# A minibinder for a helix-and-strand surface of photolyase

The surface covered on the target, deoxyribodipyrimidine photolyase from Enterobacteriaceae, consisted of an alanine-rich helix and a neighbouring β-strand. A 93-residue minibinder laid its β-sheet across the helix, with its fifth strand running beside the target strand.

Target sequence: MATHLVWLRTDLRIHDNLALAAACRDPQAQVLALYIATPGQWREHHLAPRQAAFIASHLQSLHTALAERSIPLWVEEADDFTASVERLADFCQQHQVSHLFYNYQYEFNERQRDAAVENTLRDVICQGFDDSVLLPPGSVLDRWRRNV

Starting binder: GKEELFELAKELVKNEGVKIYEEDDYLVLQKDRFFLVLKVDEEDGFEAPAVILRREGTGWQILASQPDIPEEETAEIFEEFIEKFFNYVEENR

Predicted starting complex, target first:
């Protein structure tokens, strides 16, 4: 039984989510969802009870939607992109994740983070998805490389 | 209102080894690595979600949630979630 991980960033939704749809294609795969909170989201919530309240306020609707599909929602924190890569790698090892699914982000720093993830997680099949209707110059090659 | 709901919750967990954290619009009940968040937001209509979480090292897993509690049912649902919270603690899940 394969374990599929959907790495959620700004795409905290179940509808029109290409990565989530791809992760769920194999009905025999176990599917997990992971959100890694950014430093700004945790700056005021360094105490565990305050973190719990933050999660309840911002993620309960997503959890309800994922739970209807038997997909657990995990929340981790990371101070920066390097820590995010480490948390993701640790999570994948701890849960024996075989496939990582995510929707592309197009900002420079986020693209560098995602490239670092793909280079670091050598034992995990990483699959990125483009939910954009329009493709800038060069992204056709990227899509071909990732979708082939 | 909110104050009466929070006092009900605090009374129900009295002497059960629960740590209580109260802010203006939420109450957090903690026992071991389990957390129950009871929130009442009255600003733009009544919203009173209840959420149970488990702390896992530096991470979290949401175990149960009820986001759409009608105002007249809030006391009953808070009571139900407190019972559910203790069930999770008892099973050490």

All structures and binding effects described here were computed rather than measured. Each step applied mutations to the baseline, the best design up to that point. Mutations always refer to the binder.

## The fourth and fifth strands

In step 1, Arg55→Thr/Thr58→Glu produced a large predicted loss. Binder Arg55 had only grazed target Ala48 and Gln51, while Thr58 had hydrogen-bonded to target Glu76. The variant could not be placed reliably, so repulsion between the new glutamate and Glu76 remained only a possible cause.

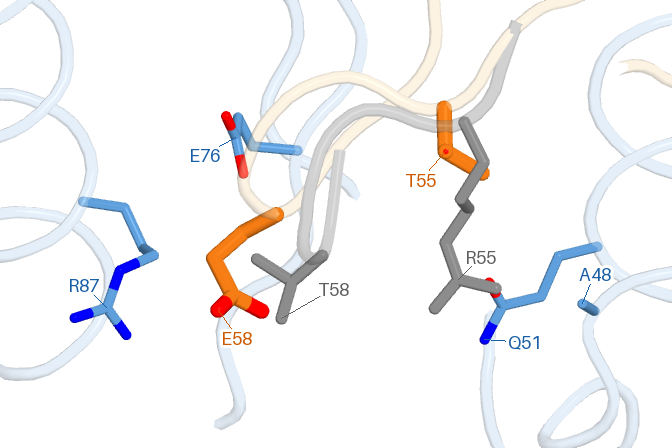
Arg55→Thr/Thr58→Glu, with old side chains in gray, new ones in orange, and target Ala48, Gln51, Glu76 and Arg87 in blue. Dashes in these pictures mark polar contacts in a single prediction; only those that persist from model to model count as bonds in the text.

Step 2, Val51→Tyr/Thr58→Asn/Trp60→Leu/Pro67→His, greatly underperformed in silico. Binder Trp60 had lain against target Ala48, Gln51, Ala52 and Ile55, hydrogen-bonding to Gln51 and pairing its backbone with target Val75. Leucine lacks the broad ring and its hydrogen-bond donor, and tyrosine at 51 may have crowded the helix. No dependable complex emerged to distinguish these explanations.

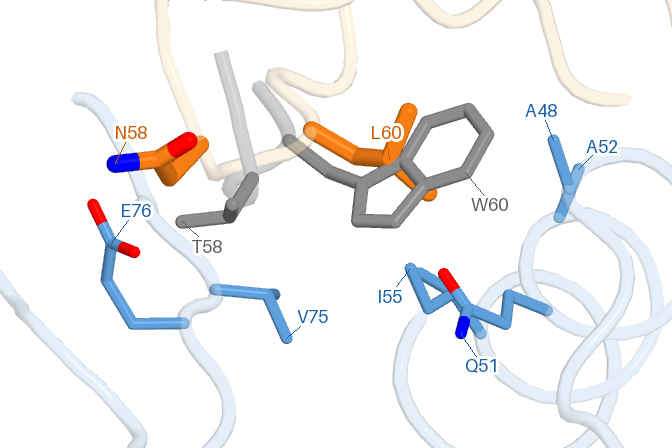
Trp60→Leu/Thr58→Asn with target Ala48, Gln51, Ala52, Ile55, Val75 and Glu76.

With Val51→Ala/Leu63→Phe, step 3 was about level with the baseline and was not kept. Alanine loosened the contact with target Ala56 and Gln60, and phenylalanine, like leucine, hardly reached target His63. New contacts may have compensated: binder Arg55 hydrogen-bonded to target Gln51, and binder Ile62 gained packing and backbone pairing with target Leu73.

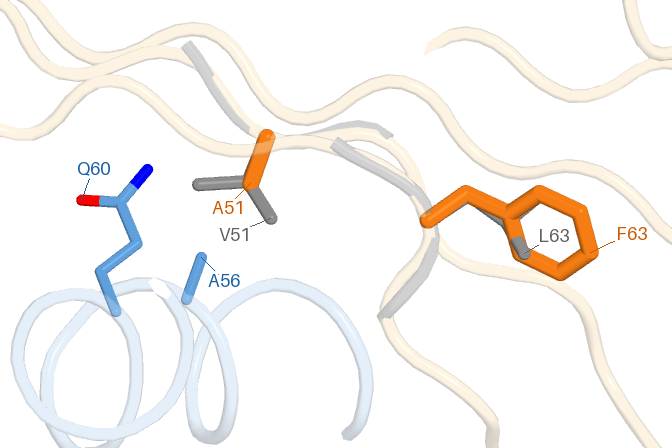
Val51→Ala/Leu63→Phe with target Ala56 and Gln60.

Trp60→Arg/Ser65→Asn, in step 4, made the design far less likely to bind, by the model. Binder Ser65 had hydrogen-bonded to target His63, and Trp60 had covered a largely nonpolar patch. A charged arginine probably suited that patch poorly, although the variant's position was too uncertain to show this.

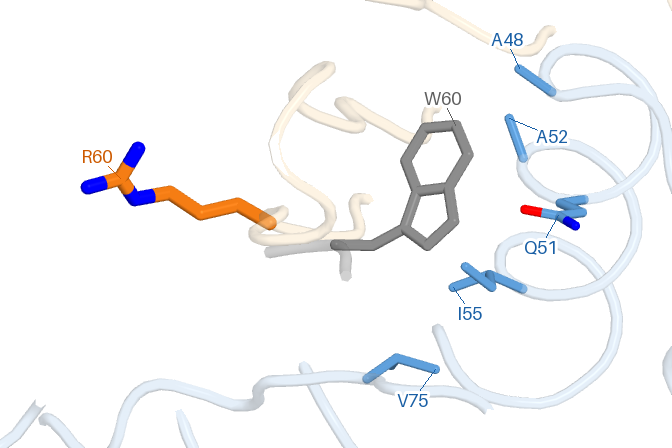
Trp60→Arg with target Ala48, Gln51, Ala52, Ile55 and Val75.

Step 5 combined Glu56→Asp/Leu63→Glu/Ala64→Arg/Gln66→Asn, for a large predicted loss. Binder Glu56 had rested on target Trp74, while the other residues only skimmed target His63 or Gln60. These modest contacts did not explain why the model no longer found a convincing complex.

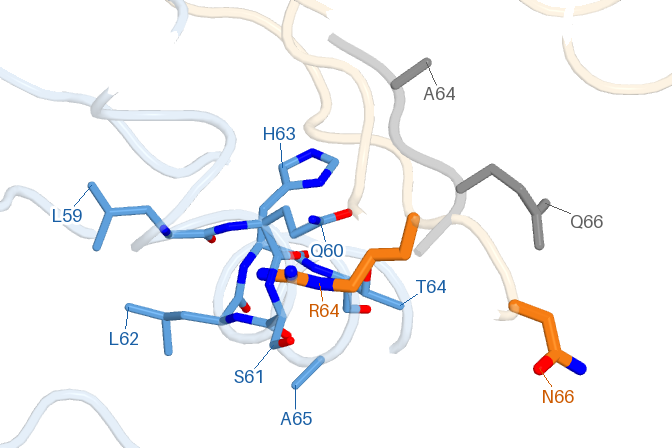
Ala64→Arg/Gln66→Asn beside target Leu59 through Ala65.

## The sheet face over the helix

In step 6, Pro49→Gln/Leu63→Phe underperformed in silico. Binder Pro49 and Leu63 had been marginal neighbours of target Gln60 and His63, respectively, and the variant had no reliable placement. Because Phe63 had been tolerated in step 3, the glutamine was the likelier cause.

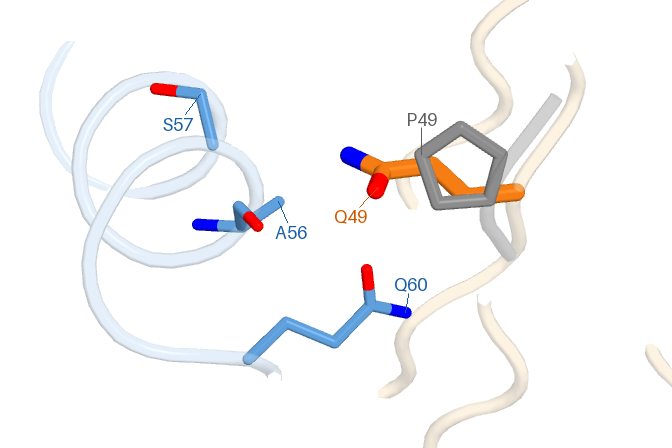
Pro49→Gln with target Ala56, Ser57 and Gln60.

After Glu23→Asp/Phe35→Asn in step 7, the model rated binding much less likely. Binder Glu23 had formed a salt bridge with target Arg50, and Phe35 had covered target Ala48, Pro49 and Ala52. The new arrangement was unresolved, but a shorter acid might miss the arginine, and asparagine offers little nonpolar surface.

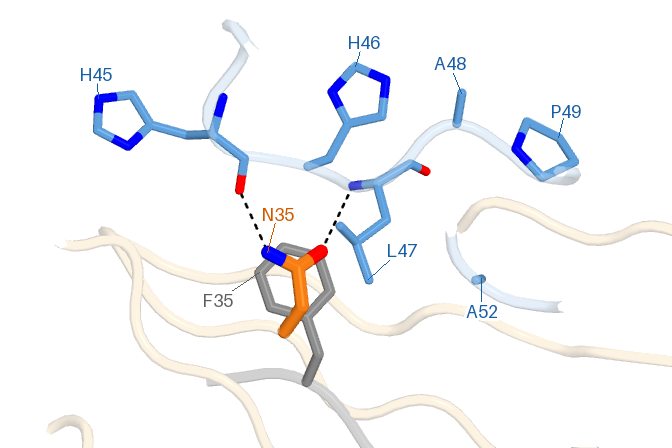
Phe35→Asn near target Leu47, Ala48, Pro49 and Ala52.

Step 8, Phe35→Ala/Val51→Ile, brought a large predicted loss. It removed the ring over the start of the target helix and enlarged the side chain facing target Ala56 and Gln60, leaving no trustworthy complex. Together with step 7, this suggested a need for binder Phe35, though that residue was never mutated alone.

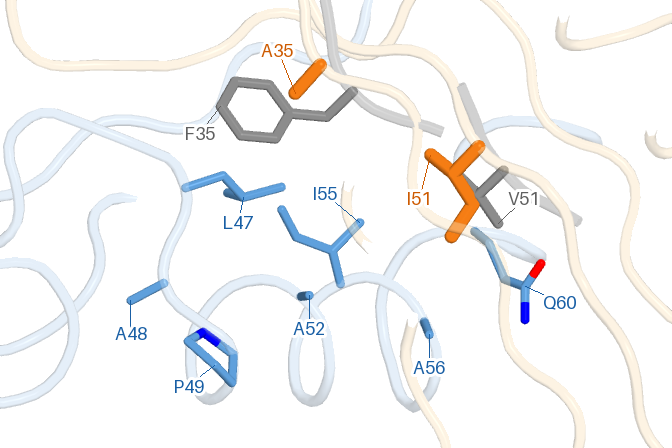
Phe35→Ala/Val51→Ile with target Ala48, Pro49, Ala52, Ala56 and Gln60.

In step 9, Pro49→Phe/Thr58→Arg outperformed the starting design in silico and became the baseline. Where proline had scarcely reached the helix, binder Phe49 lay across target Ala56, Ser57 and Gln60. Binder Arg58 traded the hydrogen bond to target Glu76 for a salt bridge with Glu77. The added packing and charge pairing apparently outweighed a close approach to the like-charged target Arg87 and the loss of binder Lys39's hydrogen bond to target Ser57.

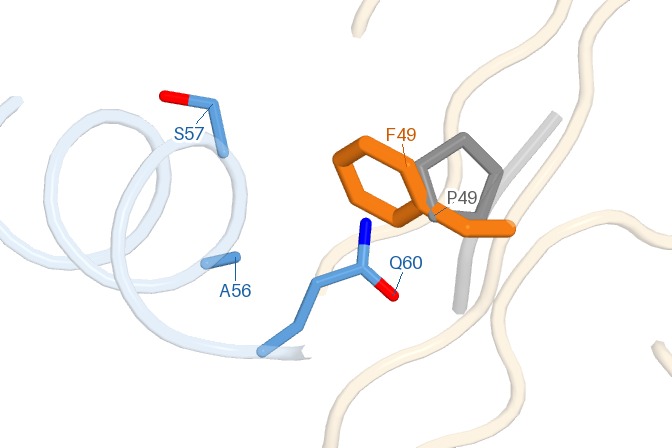
Pro49→Phe with target Ala56, Ser57 and Gln60.

## The loop beside the target strand

Lys14→Glu/Arg58→Ser left the prediction essentially unchanged in step 10 and was not carried forward. Binder position 14 had no persistent target contact in either form. Ser58 gave up the salt bridge but hydrogen-bonded to target Arg87, plausibly an even trade once the like-charge contact was gone.

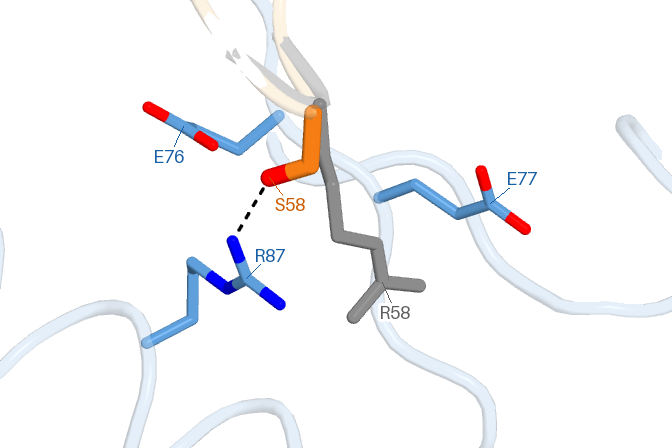
Arg58→Ser with target Glu76, Glu77 and Arg87.

Step 11, Gly59→Ile/Pro67→Gln, gave a predicted gain and was adopted. Both binder positions had previously just brushed the target. Ile59 now leaned on target Trp74 and Glu76, while Gln67 met target Gln60 and hydrogen-bonded to Ser61. Binder Arg58 also paired its backbone with target Glu77 and moved clear of Arg87. These additions seemed to outweigh the loss of binder Glu56's contact with target Trp74 and binder Trp60's hydrogen bond to target Gln51.

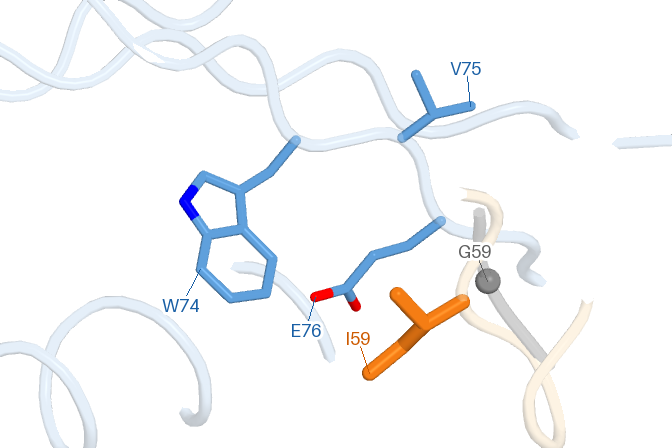
Gly59→Ile with target Trp74, Val75 and Glu76.

In step 12, Val28→Tyr/Arg58→Glu/Ile62→Ser/Ser65→Thr underperformed by a wide margin in silico. In this baseline, binder Arg58 had formed a salt bridge with target Asp79, and Ile62 had contacted target Ile55 and His63. Binder Val28 and Ser65 had touched target Pro49 and Gln60, respectively. Placing an acid among acids and removing nonpolar bulk were both plausible causes, but the variant's placement was uncertain.

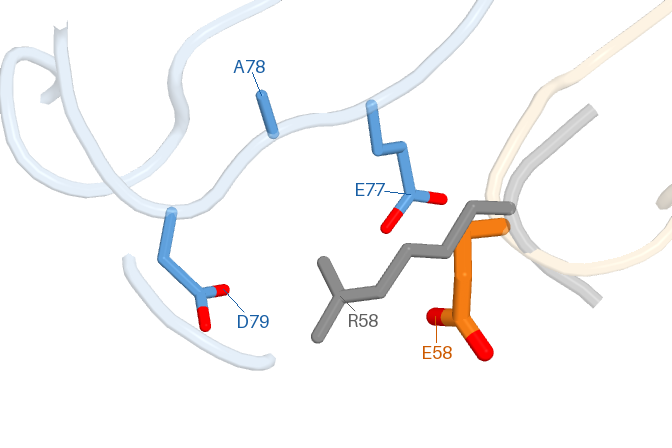
Arg58→Glu with target Glu77, Ala78 and Asp79.

## The two ends of the helix

Val28→Tyr/Gln30→Tyr, in step 13, made binding far less likely, by the model. Binder Tyr28 kept valine's contact with target Pro49 and reached Ala53, while position 30 lost its faint contact. However, binder Tyr26 came off target Ala53, and binder Tyr21 lost its packing and hydrogen bond with target Arg50. The larger ring at 28 may have displaced these neighbours.

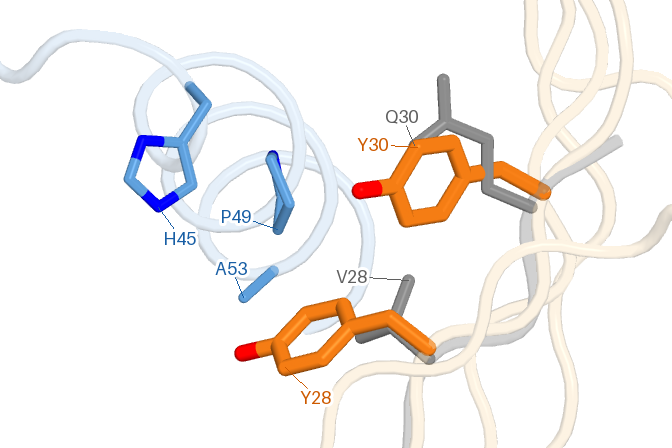
Val28→Tyr/Gln30→Tyr with target His45, Pro49 and Ala53.

Step 14, Lys19→Glu/Ile59→Gly/Ile62→Leu/Gln67→Pro, yielded a predicted gain and became the baseline, undoing step 11. Binder Leu62 retained target Ile55 and His63, added Leu59 and Leu73, and made backbone hydrogen bonds to His63 and Leu73. The binder's Glu56 and Trp60 contacts lost in step 11 returned, and Pro67 rested on target Thr64, while binder Glu19 made no lasting contact. A better fit for leucine was a reasonable inference, but it was not isolated, and similar Leu73 contacts had brought no net gain in step 3.

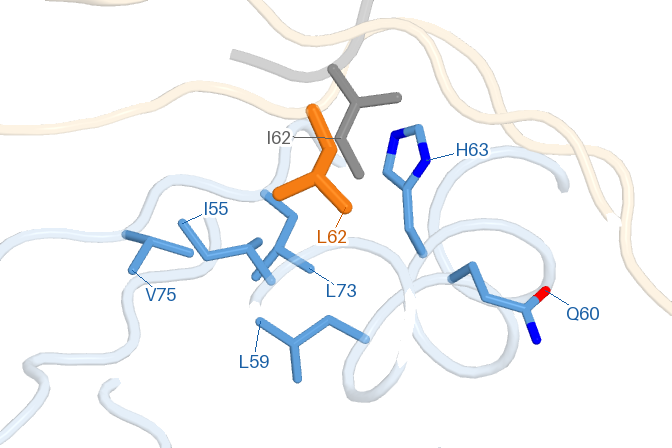
Ile62→Leu with target Ile55, Leu59, His63 and Leu73.

In step 15, Leu62→Phe/Ser65→Tyr caused a large predicted loss. Binder Phe62 stayed on the helix but lost target Leu73 and the backbone hydrogen bonds. Tyr65 contacted target His63 and Thr64 without serine's hydrogen bond, and binder Arg58 lost its salt bridge with target Glu77. The bulkier rings may have wedged the fifth strand away from the target.

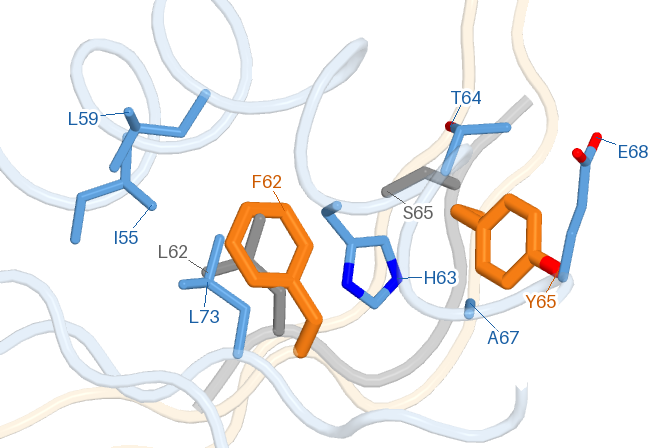
Leu62→Phe/Ser65→Tyr with target Ile55, Leu59, His63, Thr64 and Leu73.

## The whole interface

The best design came from step 14 and carried Lys19→Glu/Pro49→Phe/Thr58→Arg/Ile62→Leu. It far outperformed the start in silico, with a confidently predicted interface.

Final binder: GKEELFELAKELVKNEGVEIYEEDDYLVLQKDRFFLVLKVDEEDGFEAFAVILRREGRGWQLLASQPDIPEEETAEIFEEFIEKFFNYVEENR

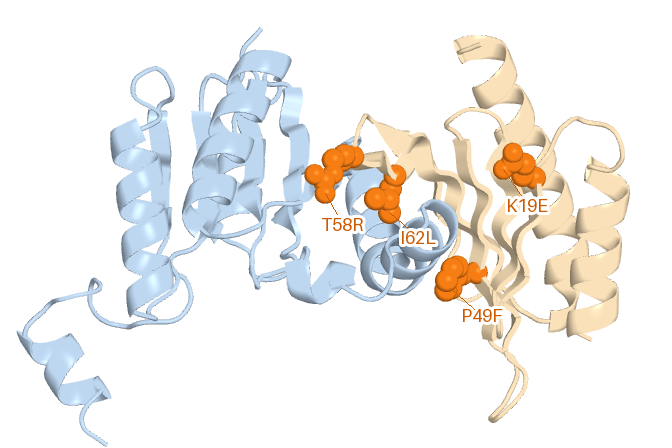
The final complex, with the target in pale blue, the binder in pale orange, and side chains that differ from the start as orange spheres.

The predictions favored a largely nonpolar sheet over the target helix, with aromatic binder residues Phe35, Phe49 and Trp60 around compact side chains at 28, 37 and 51. At the sheet's edge, they favored Leu62 and a small hydrogen-bonding Ser65, with the backbones of Trp60 and Leu62 paired to target Val75 and Leu73. At the rim, binder Glu23 met target Arg50 and binder Arg58 met target Glu77, although serine at 58 did about as well.

The changes to avoid, all inferred from combined mutations, were removing the rings at binder positions 35 or 60, placing an acid at 58, putting glutamine at 49 or serine at 62, and crowding 28, 51, 62 or 65 with aromatic side chains.